User: Which surface of DNA primase does this 80-residue minibinder cover, and what holds it there? These are the starting sequences.
Target, DNA primase: MALEVKRKRVDVDLILDQEKAEQVAALGAGLERAMAQHVTEGGNAAVKRIAKQIDKLRDEVKDDTIRITLEALPLSQWRQVLEANIVTENGLPKQRIEDICADAIKLMARKTVPETPVEELANVMTELSDGQISPIWYAIRDLNAKLIDPKDALESASRIIRRQ
Binder at the start: GFVNLRIVYRDGSRMYLEVDDLDRITLRQARREVRRALRDPDVEDVTVIFISTGPDDDPRLLRKMRRLHREARRLVREAR

The two are predicted to dock like this:
């Protein structure tokens, strides 16, 4: 058996009801703002109330939710996804999040609950609202890590090693 | 939306570096990042790429994107 790289995985939820997905996203943004302004050990009532609202809403939509387990890509494969999705719009080079997600999810999805063909996941990416696609996009982006200027990477690695 | 740099090296390899949200990035910041990338003699090209959902119809954002794009092209030409 050759060496095997074990890549990081995360779970992300796709909520198929667009209105509910937007409500969850809005509450999540509100929660982040409330937490950033109030640093207390579990004692902030507004933070707890918003978290409860999010949990209740997710329970209400669970039958319309697909949980997707995503696995990070090899760096060369991630770069190929990014390169393949450069288009020209209005004379400008752009990458559309929905197109990146469609290609990336075909390569990254390892498990879904309920079971869903990966081609259906990819096809639906272009039909999602901002609230639906954002968690998927952030999971894909965070798993594959953005590249740093090569000269700065050595300094960053040195800081990480020193912390240990 | 987001602004990324696509850095092409003389050996053909590529690197993508996320810079900032399109709403927050300034022309000064973008120039600084493009110049920083061009200081590496192995870099052949730097392109500002915009990542967004759906079409961008806001004229203010379109003008900003065009200005960022043109400035990056200019800096690459000057470095050659």

Model: It covers a patch built around an exposed target strand, Leu92 to Arg96, flanked by helices carrying Leu82, Glu83, Ile97, Trp137 and Arg141. The binder's third strand lies along that edge: Phe50 and Ser52 share backbone hydrogen bonds with the target's Pro93, Gln95 and Ile97. Binder Met65, Arg66 and His69, on helix 2, cover Leu92 and its neighbours. On strands 1 and 2, Arg6 and Arg14 form salt bridges with target Glu83, and Glu18 pairs with target Arg141. The structures and binding effects discussed here are all calculated, not measured, and only experiments could confirm them. This design is the first running best.

User: Take p.His69Phe, on helix 2. Does this mutant hold on to the target more tightly?

Model: Seemingly not; its predicted grip loosens greatly, so His69 stays. His69 rests on the target's Leu92 and Pro93. With Phe69 the model finds no reliable placement, so no new contacts can be read. Perhaps the larger, wholly apolar ring suits this spot poorly.

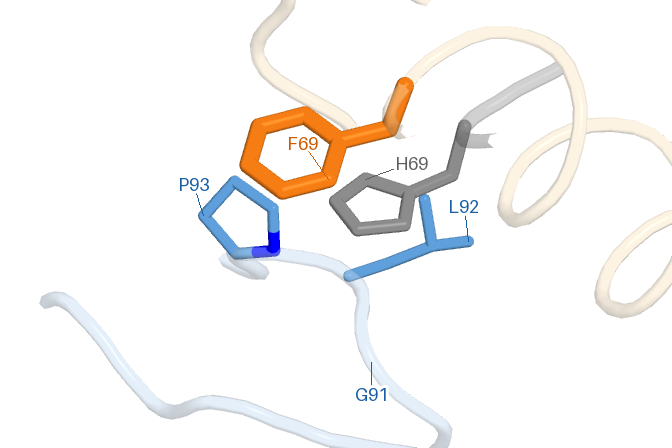
Close-up of p.His69Phe, with the old side chain in gray, the new one in orange and the target's Gly91, Leu92 and Pro93 in blue. The close-ups each come from a single predicted structure, whose polar contacts are dashed; only those that persist from model to model count as bonds in the text.

User: Next come two changes together, p.Tyr16Leu on strand 2 and p.Ile49Tyr on strand 3. What is the expected effect on complex formation?

Model: Complex formation is predicted to be disfavoured, and neither change is kept. Tyr16 lies against target Leu82 and hydrogen-bonds to Glu83; Leu16 keeps only the Leu82 contact. Tyr49 still touches Ile86, Pro93 and Gln95, as Ile49 did. Elsewhere, Glu18 loses its salt bridge with target Arg141. The lost polar contacts may matter, but the pair can't be split.

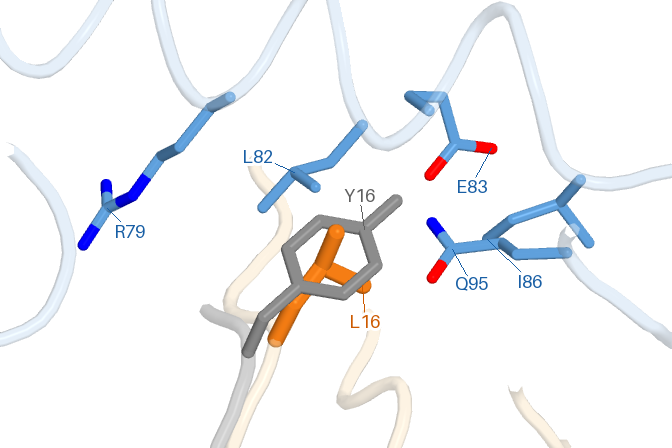
Close-up of p.Tyr16Leu, with the target's Arg79, Leu82, Glu83, Ile86 and Gln95.

User: Does p.Phe50Ala, in the middle of strand 3, reduce how well the binder holds on?

Model: Yes, the predicted hold is reduced, and by a lot; Phe50 stays. Its ring covers target Leu92 while its backbone bonds with Pro93 and Gln95. With Ala50 the model can't settle on a dependable pose. Alanine could still offer a backbone, so the likelier loss is apolar bulk.

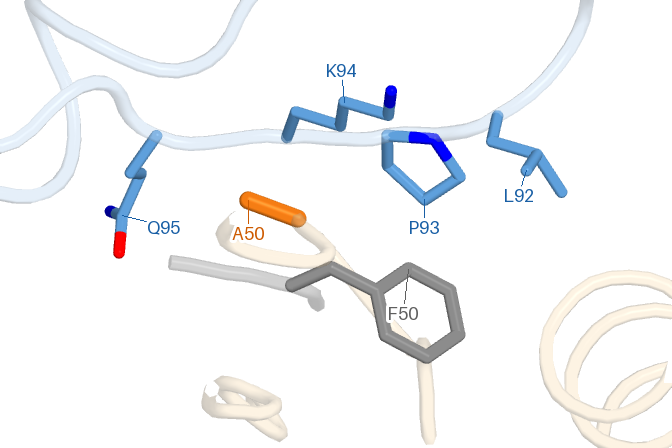
Close-up of p.Phe50Ala, laid onto the earlier design's pose, with the target's Leu92, Pro93, Lys94 and Gln95.

User: What about more bulk there? How does p.Phe50Trp, made with p.Pro55Gln in the neighbouring loop, alter recognition?

Model: Recognition is predicted to worsen greatly, and the running best is unchanged. Phe50 covers Leu92, whereas Pro55 only grazes target Glu89. The mutant has no trustworthy pose, so its contacts are unknown. Tryptophan may be too large for the space, though the loop change could share the blame.

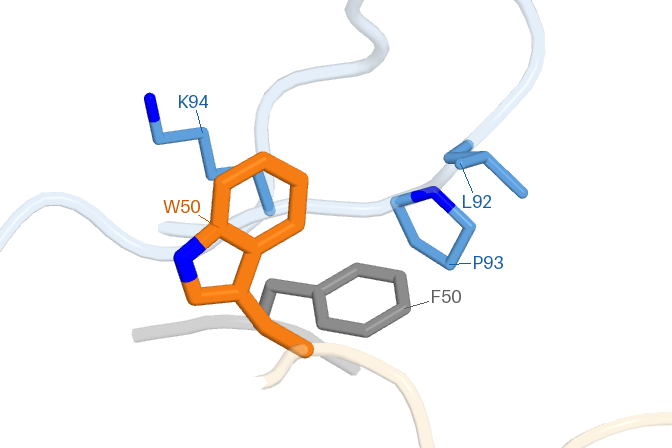
Close-up of p.Phe50Trp, with the target's Leu92, Pro93 and Lys94.

User: Say what p.Arg36Lys on helix 1 and p.Met65Phe on helix 2 do together.

Model: They are predicted to loosen the interaction, so both are dropped. Residue 36 has no steady target contact either way. Met65 touches target Leu92 and Lys94; Phe65 touches both and adds Pro93. The contacts therefore don't explain the loss: more touching is not always a better fit.

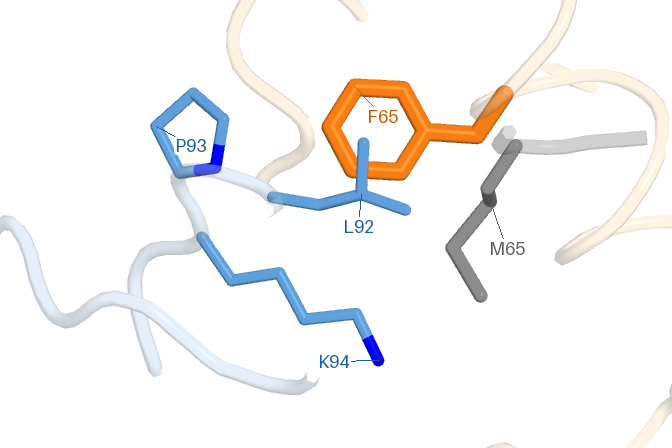
Close-up of p.Met65Phe, with the target's Leu92, Pro93 and Lys94.

User: Does p.Arg6Pro, on strand 1, give a mutant that holds on more tightly?

Model: Seemingly not; its predicted grip is far looser, and Arg6 remains. Arg6 forms a salt bridge with target Glu83. Proline has no charge to offer that acid, and it fits poorly within strands, which may be why the model no longer places the binder with any certainty.

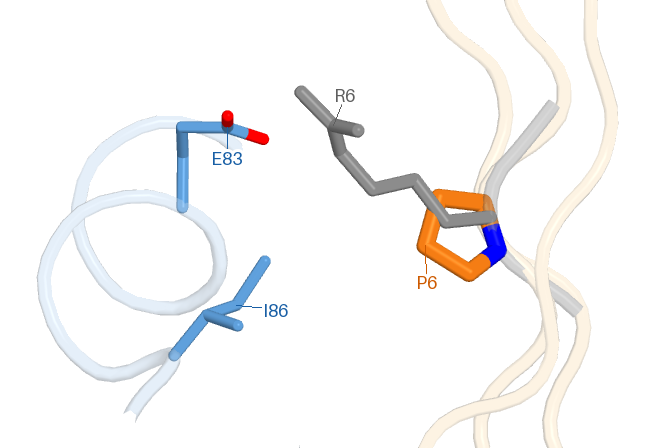
Close-up of p.Arg6Pro, laid onto the earlier design's pose, with the target's Glu83 and Ile86.

User: Now p.Tyr16Leu returns, this time with p.Phe50Trp. What is the predicted outcome for complex formation?

Model: Complex formation is predicted to be strongly disfavoured, and the running best stands. Tyr16's contacts with Leu82 and Glu83, and Phe50's with Leu92, can't be traced in the mutant, which lacks a dependable pose. Both tests of Trp50 have now gone badly, each with a partner change, which fits the idea that it is too bulky.

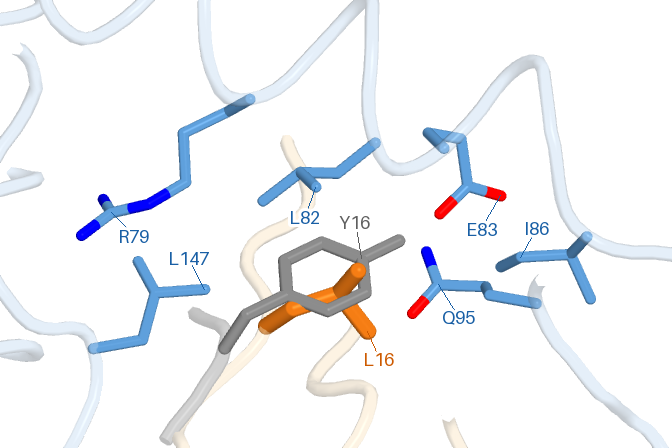
Close-up of p.Tyr16Leu, with the target's Arg79, Leu82, Glu83, Ile86, Gln95 and Leu147.

User: p.Tyr16Phe keeps the ring and removes only the hydroxyl. Does it reduce the hold?

Model: No, the hold is predicted to become firmer, and Phe16 is carried forward. Tyr16 touched Leu82 and hydrogen-bonded to Glu83. Phe16 gives up that bond but lies against Leu82, Glu83 and Ile86. An apolar ring probably suits the target's Leu82 and Ile86.

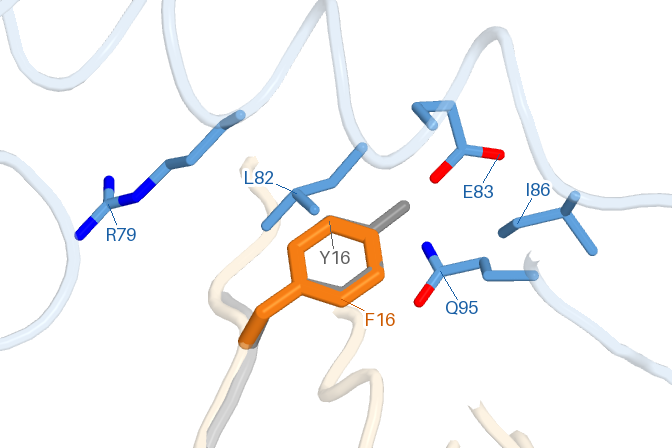
Close-up of p.Tyr16Phe, with the target's Arg79, Leu82, Glu83, Ile86 and Gln95.

User: With Phe16 in place, how do p.Phe50Leu on strand 3 and p.Leu62Ile on helix 2 alter recognition?

Model: Recognition is predicted to improve, and both changes join the running best. Leu50 keeps the backbone bonds to Pro93 and Gln95 but trades Phe50's contact with Leu92 for one with Lys94. Ile62 now rests on Leu92, which Leu62 only skimmed. The two apolar side chains may share the space better, though this mutant can't say which matters more.

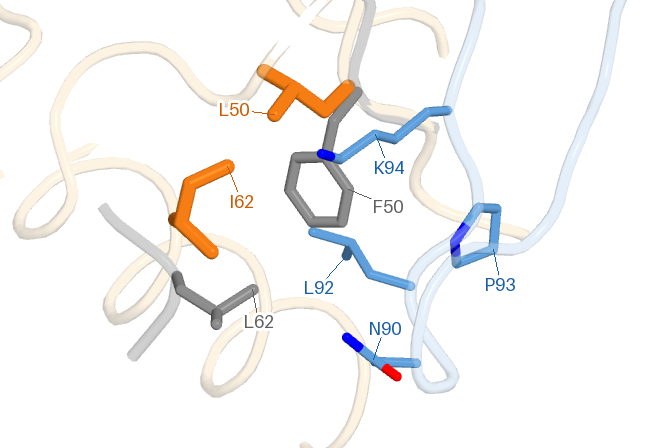
Close-up of p.Phe50Leu and p.Leu62Ile, with the target's Asn90, Leu92, Pro93 and Lys94.

User: Then p.Leu50Phe is a useful check, since Ile62 stays. What does it do to the interaction?

Model: It is predicted to loosen it, so Leu50 stays. The backbone bonds to Pro93 and Gln95 survive, but the side chain's contact with Lys94 goes, as does Ile62's with Leu92. With Ile62 present, leucine is thus favoured over phenylalanine, perhaps because it is smaller.

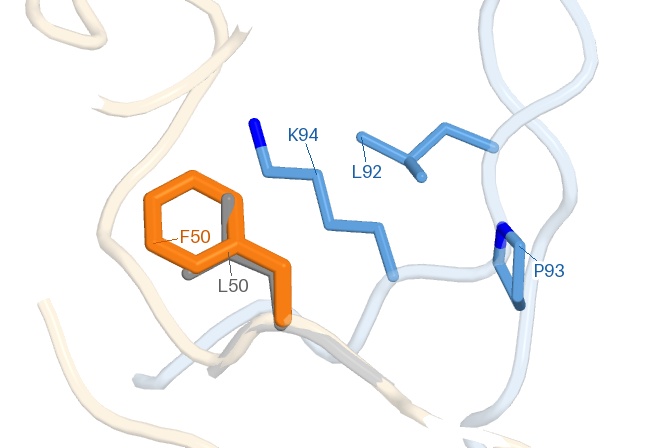
Close-up of p.Leu50Phe, with the target's Leu92, Pro93 and Lys94.

User: And the same check on strand 2: does p.Phe16Tyr make the binder hold more tightly?

Model: Seemingly not; its predicted grip stays similar, and Phe16 is retained. Tyr16 regains the hydrogen bond to Glu83 but loses contact with Ile86. Those effects may roughly cancel. The advantage phenylalanine showed earlier is not evident in this newer background.

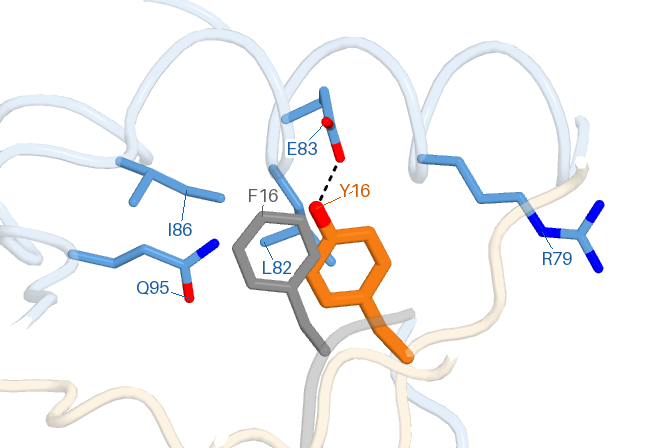
Close-up of p.Phe16Tyr, with the target's Arg79, Leu82, Glu83, Ile86 and Gln95.

User: Predict the outcome of p.Ala30Phe, on helix 1, for complex formation.

Model: Complex formation is predicted to be disfavoured, and Ala30 stays. Neither side chain has a steady target contact. Even so, Phe2 loses target Tyr138, Asn4 loses its hydrogen bond to Gln95, and Thr47 loses Pro93. The large new ring may disturb the binder itself, but the contacts don't show how.

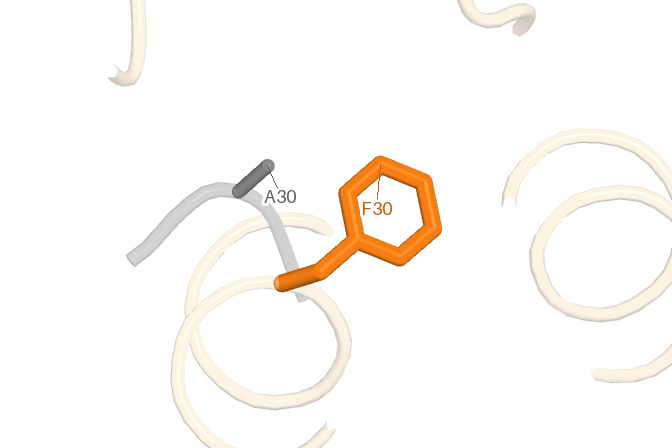
Close-up of p.Ala30Phe, with the old binder laid onto the new pose and no target residue near enough to be drawn.

User: Does p.Met15Glu, on strand 2, reduce the hold?

Model: No, the hold is predicted to be essentially unaffected, and Met15 is kept. Met15 merely brushes target Arg79, while Glu15 forms a salt bridge with Lys146. The opposite charges match, yet the new pairing brings no predicted gain, perhaps because it is offset by the cost of stripping water from both.

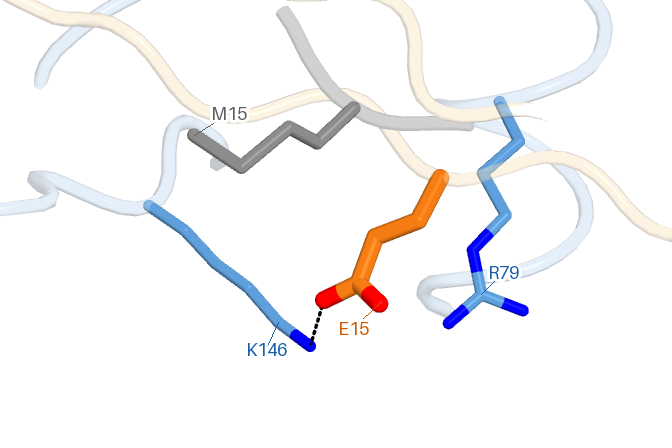
Close-up of p.Met15Glu, with the target's Arg79 and Lys146.

User: How does recognition respond to p.Leu50Phe with p.Ile51Met, side by side on strand 3?

Model: Recognition is predicted to be about the same, so neither is adopted. Phe50 keeps the backbone bonds and touches Leu92 and Lys94. Met51 keeps Ile97 and Trp137 and adds Gln95. Against that, Phe2, Asn4 and Thr47 lose contacts with Tyr138, Gln95 and Pro93. Gains and losses may balance; Phe50 did worse without Met51.

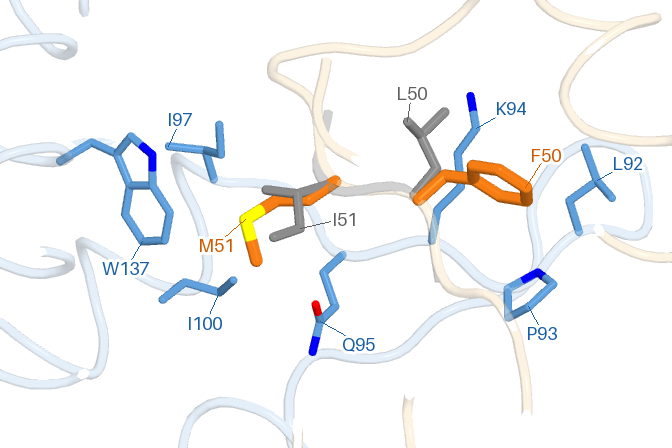
Close-up of p.Leu50Phe and p.Ile51Met, with the target's Leu92, Pro93, Lys94, Gln95, Ile97, Ile100 and Trp137.

User: Say what p.Gly54His, in the loop after strand 3, and p.Ile62Trp, on helix 2, do to the interaction.

Model: They are predicted to loosen it, and the running best holds. Gly54's backbone hydrogen-bonds to target Glu98; His54 loses that and only skims Lys94. Trp62 touches Glu89, Asn90, Leu92 and Lys94, where Ile62 touched Leu92 alone. The binder also shifts, and Glu18, Thr47 and Met65 lose contacts. Trp62's bulk may force that shift, but His54 could contribute.

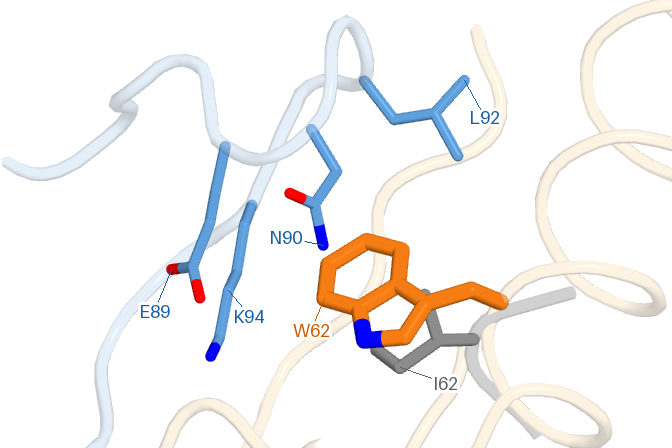
Close-up of p.Ile62Trp, with the target's Glu89, Asn90, Leu92 and Lys94.

User: Does p.Gly54His with p.His69Ile hold on more tightly?

Model: Seemingly not; its predicted grip is much looser, and both changes are rejected. His54 again lacks the backbone bond to Glu98, and now has no steady contact. Ile69 still rests on Pro93, as His69 did, while Thr47 loses it. Losing the loop's bond may hurt, but these contacts hardly account for so large a drop.

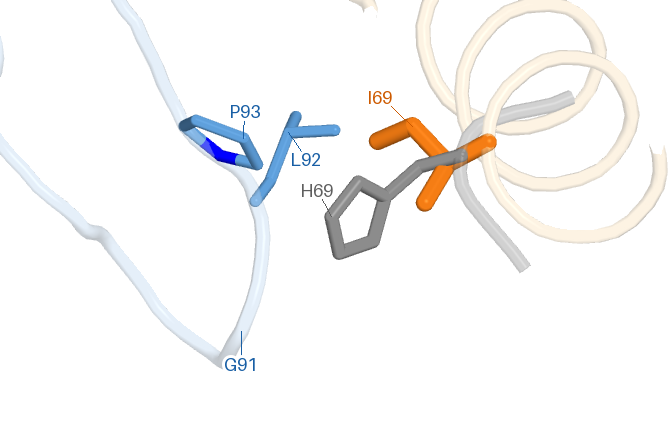
Close-up of p.His69Ile, with the target's Gly91, Leu92 and Pro93.

User: Which design ends as the best, then?

Model: The one carrying p.Tyr16Phe, p.Phe50Leu and p.Leu62Ile, predicted to bind better than the start.
Final binder: GFVNLRIVYRDGSRMFLEVDDLDRITLRQARREVRRALRDPDVEDVTVILISTGPDDDPRLIRKMRRLHREARRLVREAR

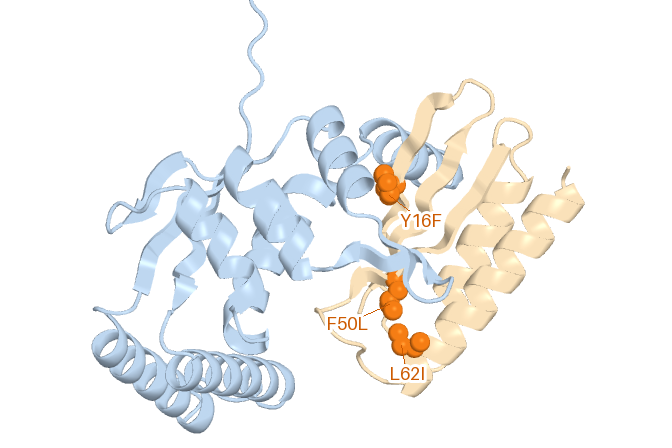
The whole final complex, with the target in pale blue, the binder in pale orange and the side chains that differ from the start as orange spheres.

User: What does this target want from a binder?

Model: The predictions favor a strand laid along target residues 93 to 97, bonded through its backbone, with fitted apolar side chains around it. Position 50 wants a medium-sized one: leucine beats phenylalanine when tested alone, alanine fails, and tryptophan fails in both pairings. Position 62 appears to suit isoleucine against Leu92, though it was never tested alone. Position 16 favors an aromatic ring facing Leu82 and Ile86; phenylalanine is at least as good as tyrosine, and leucine appeared only in losing pairs.

At position 69, histidine is the safest choice: phenylalanine alone does badly, and isoleucine fails alongside another change. Arg6 suits acidic Glu83, and proline there should be avoided. Arg14 with Glu83 and Glu18 with Arg141 also match in charge, but neither binder residue was itself changed. Gly54 seems worth keeping for its backbone bond to Glu98, though histidine there was only tried in pairs. Above all, avoid adding bulk just to gain contacts: larger side chains at 62 and 65 touched more of the target in mutants predicted to bind worse.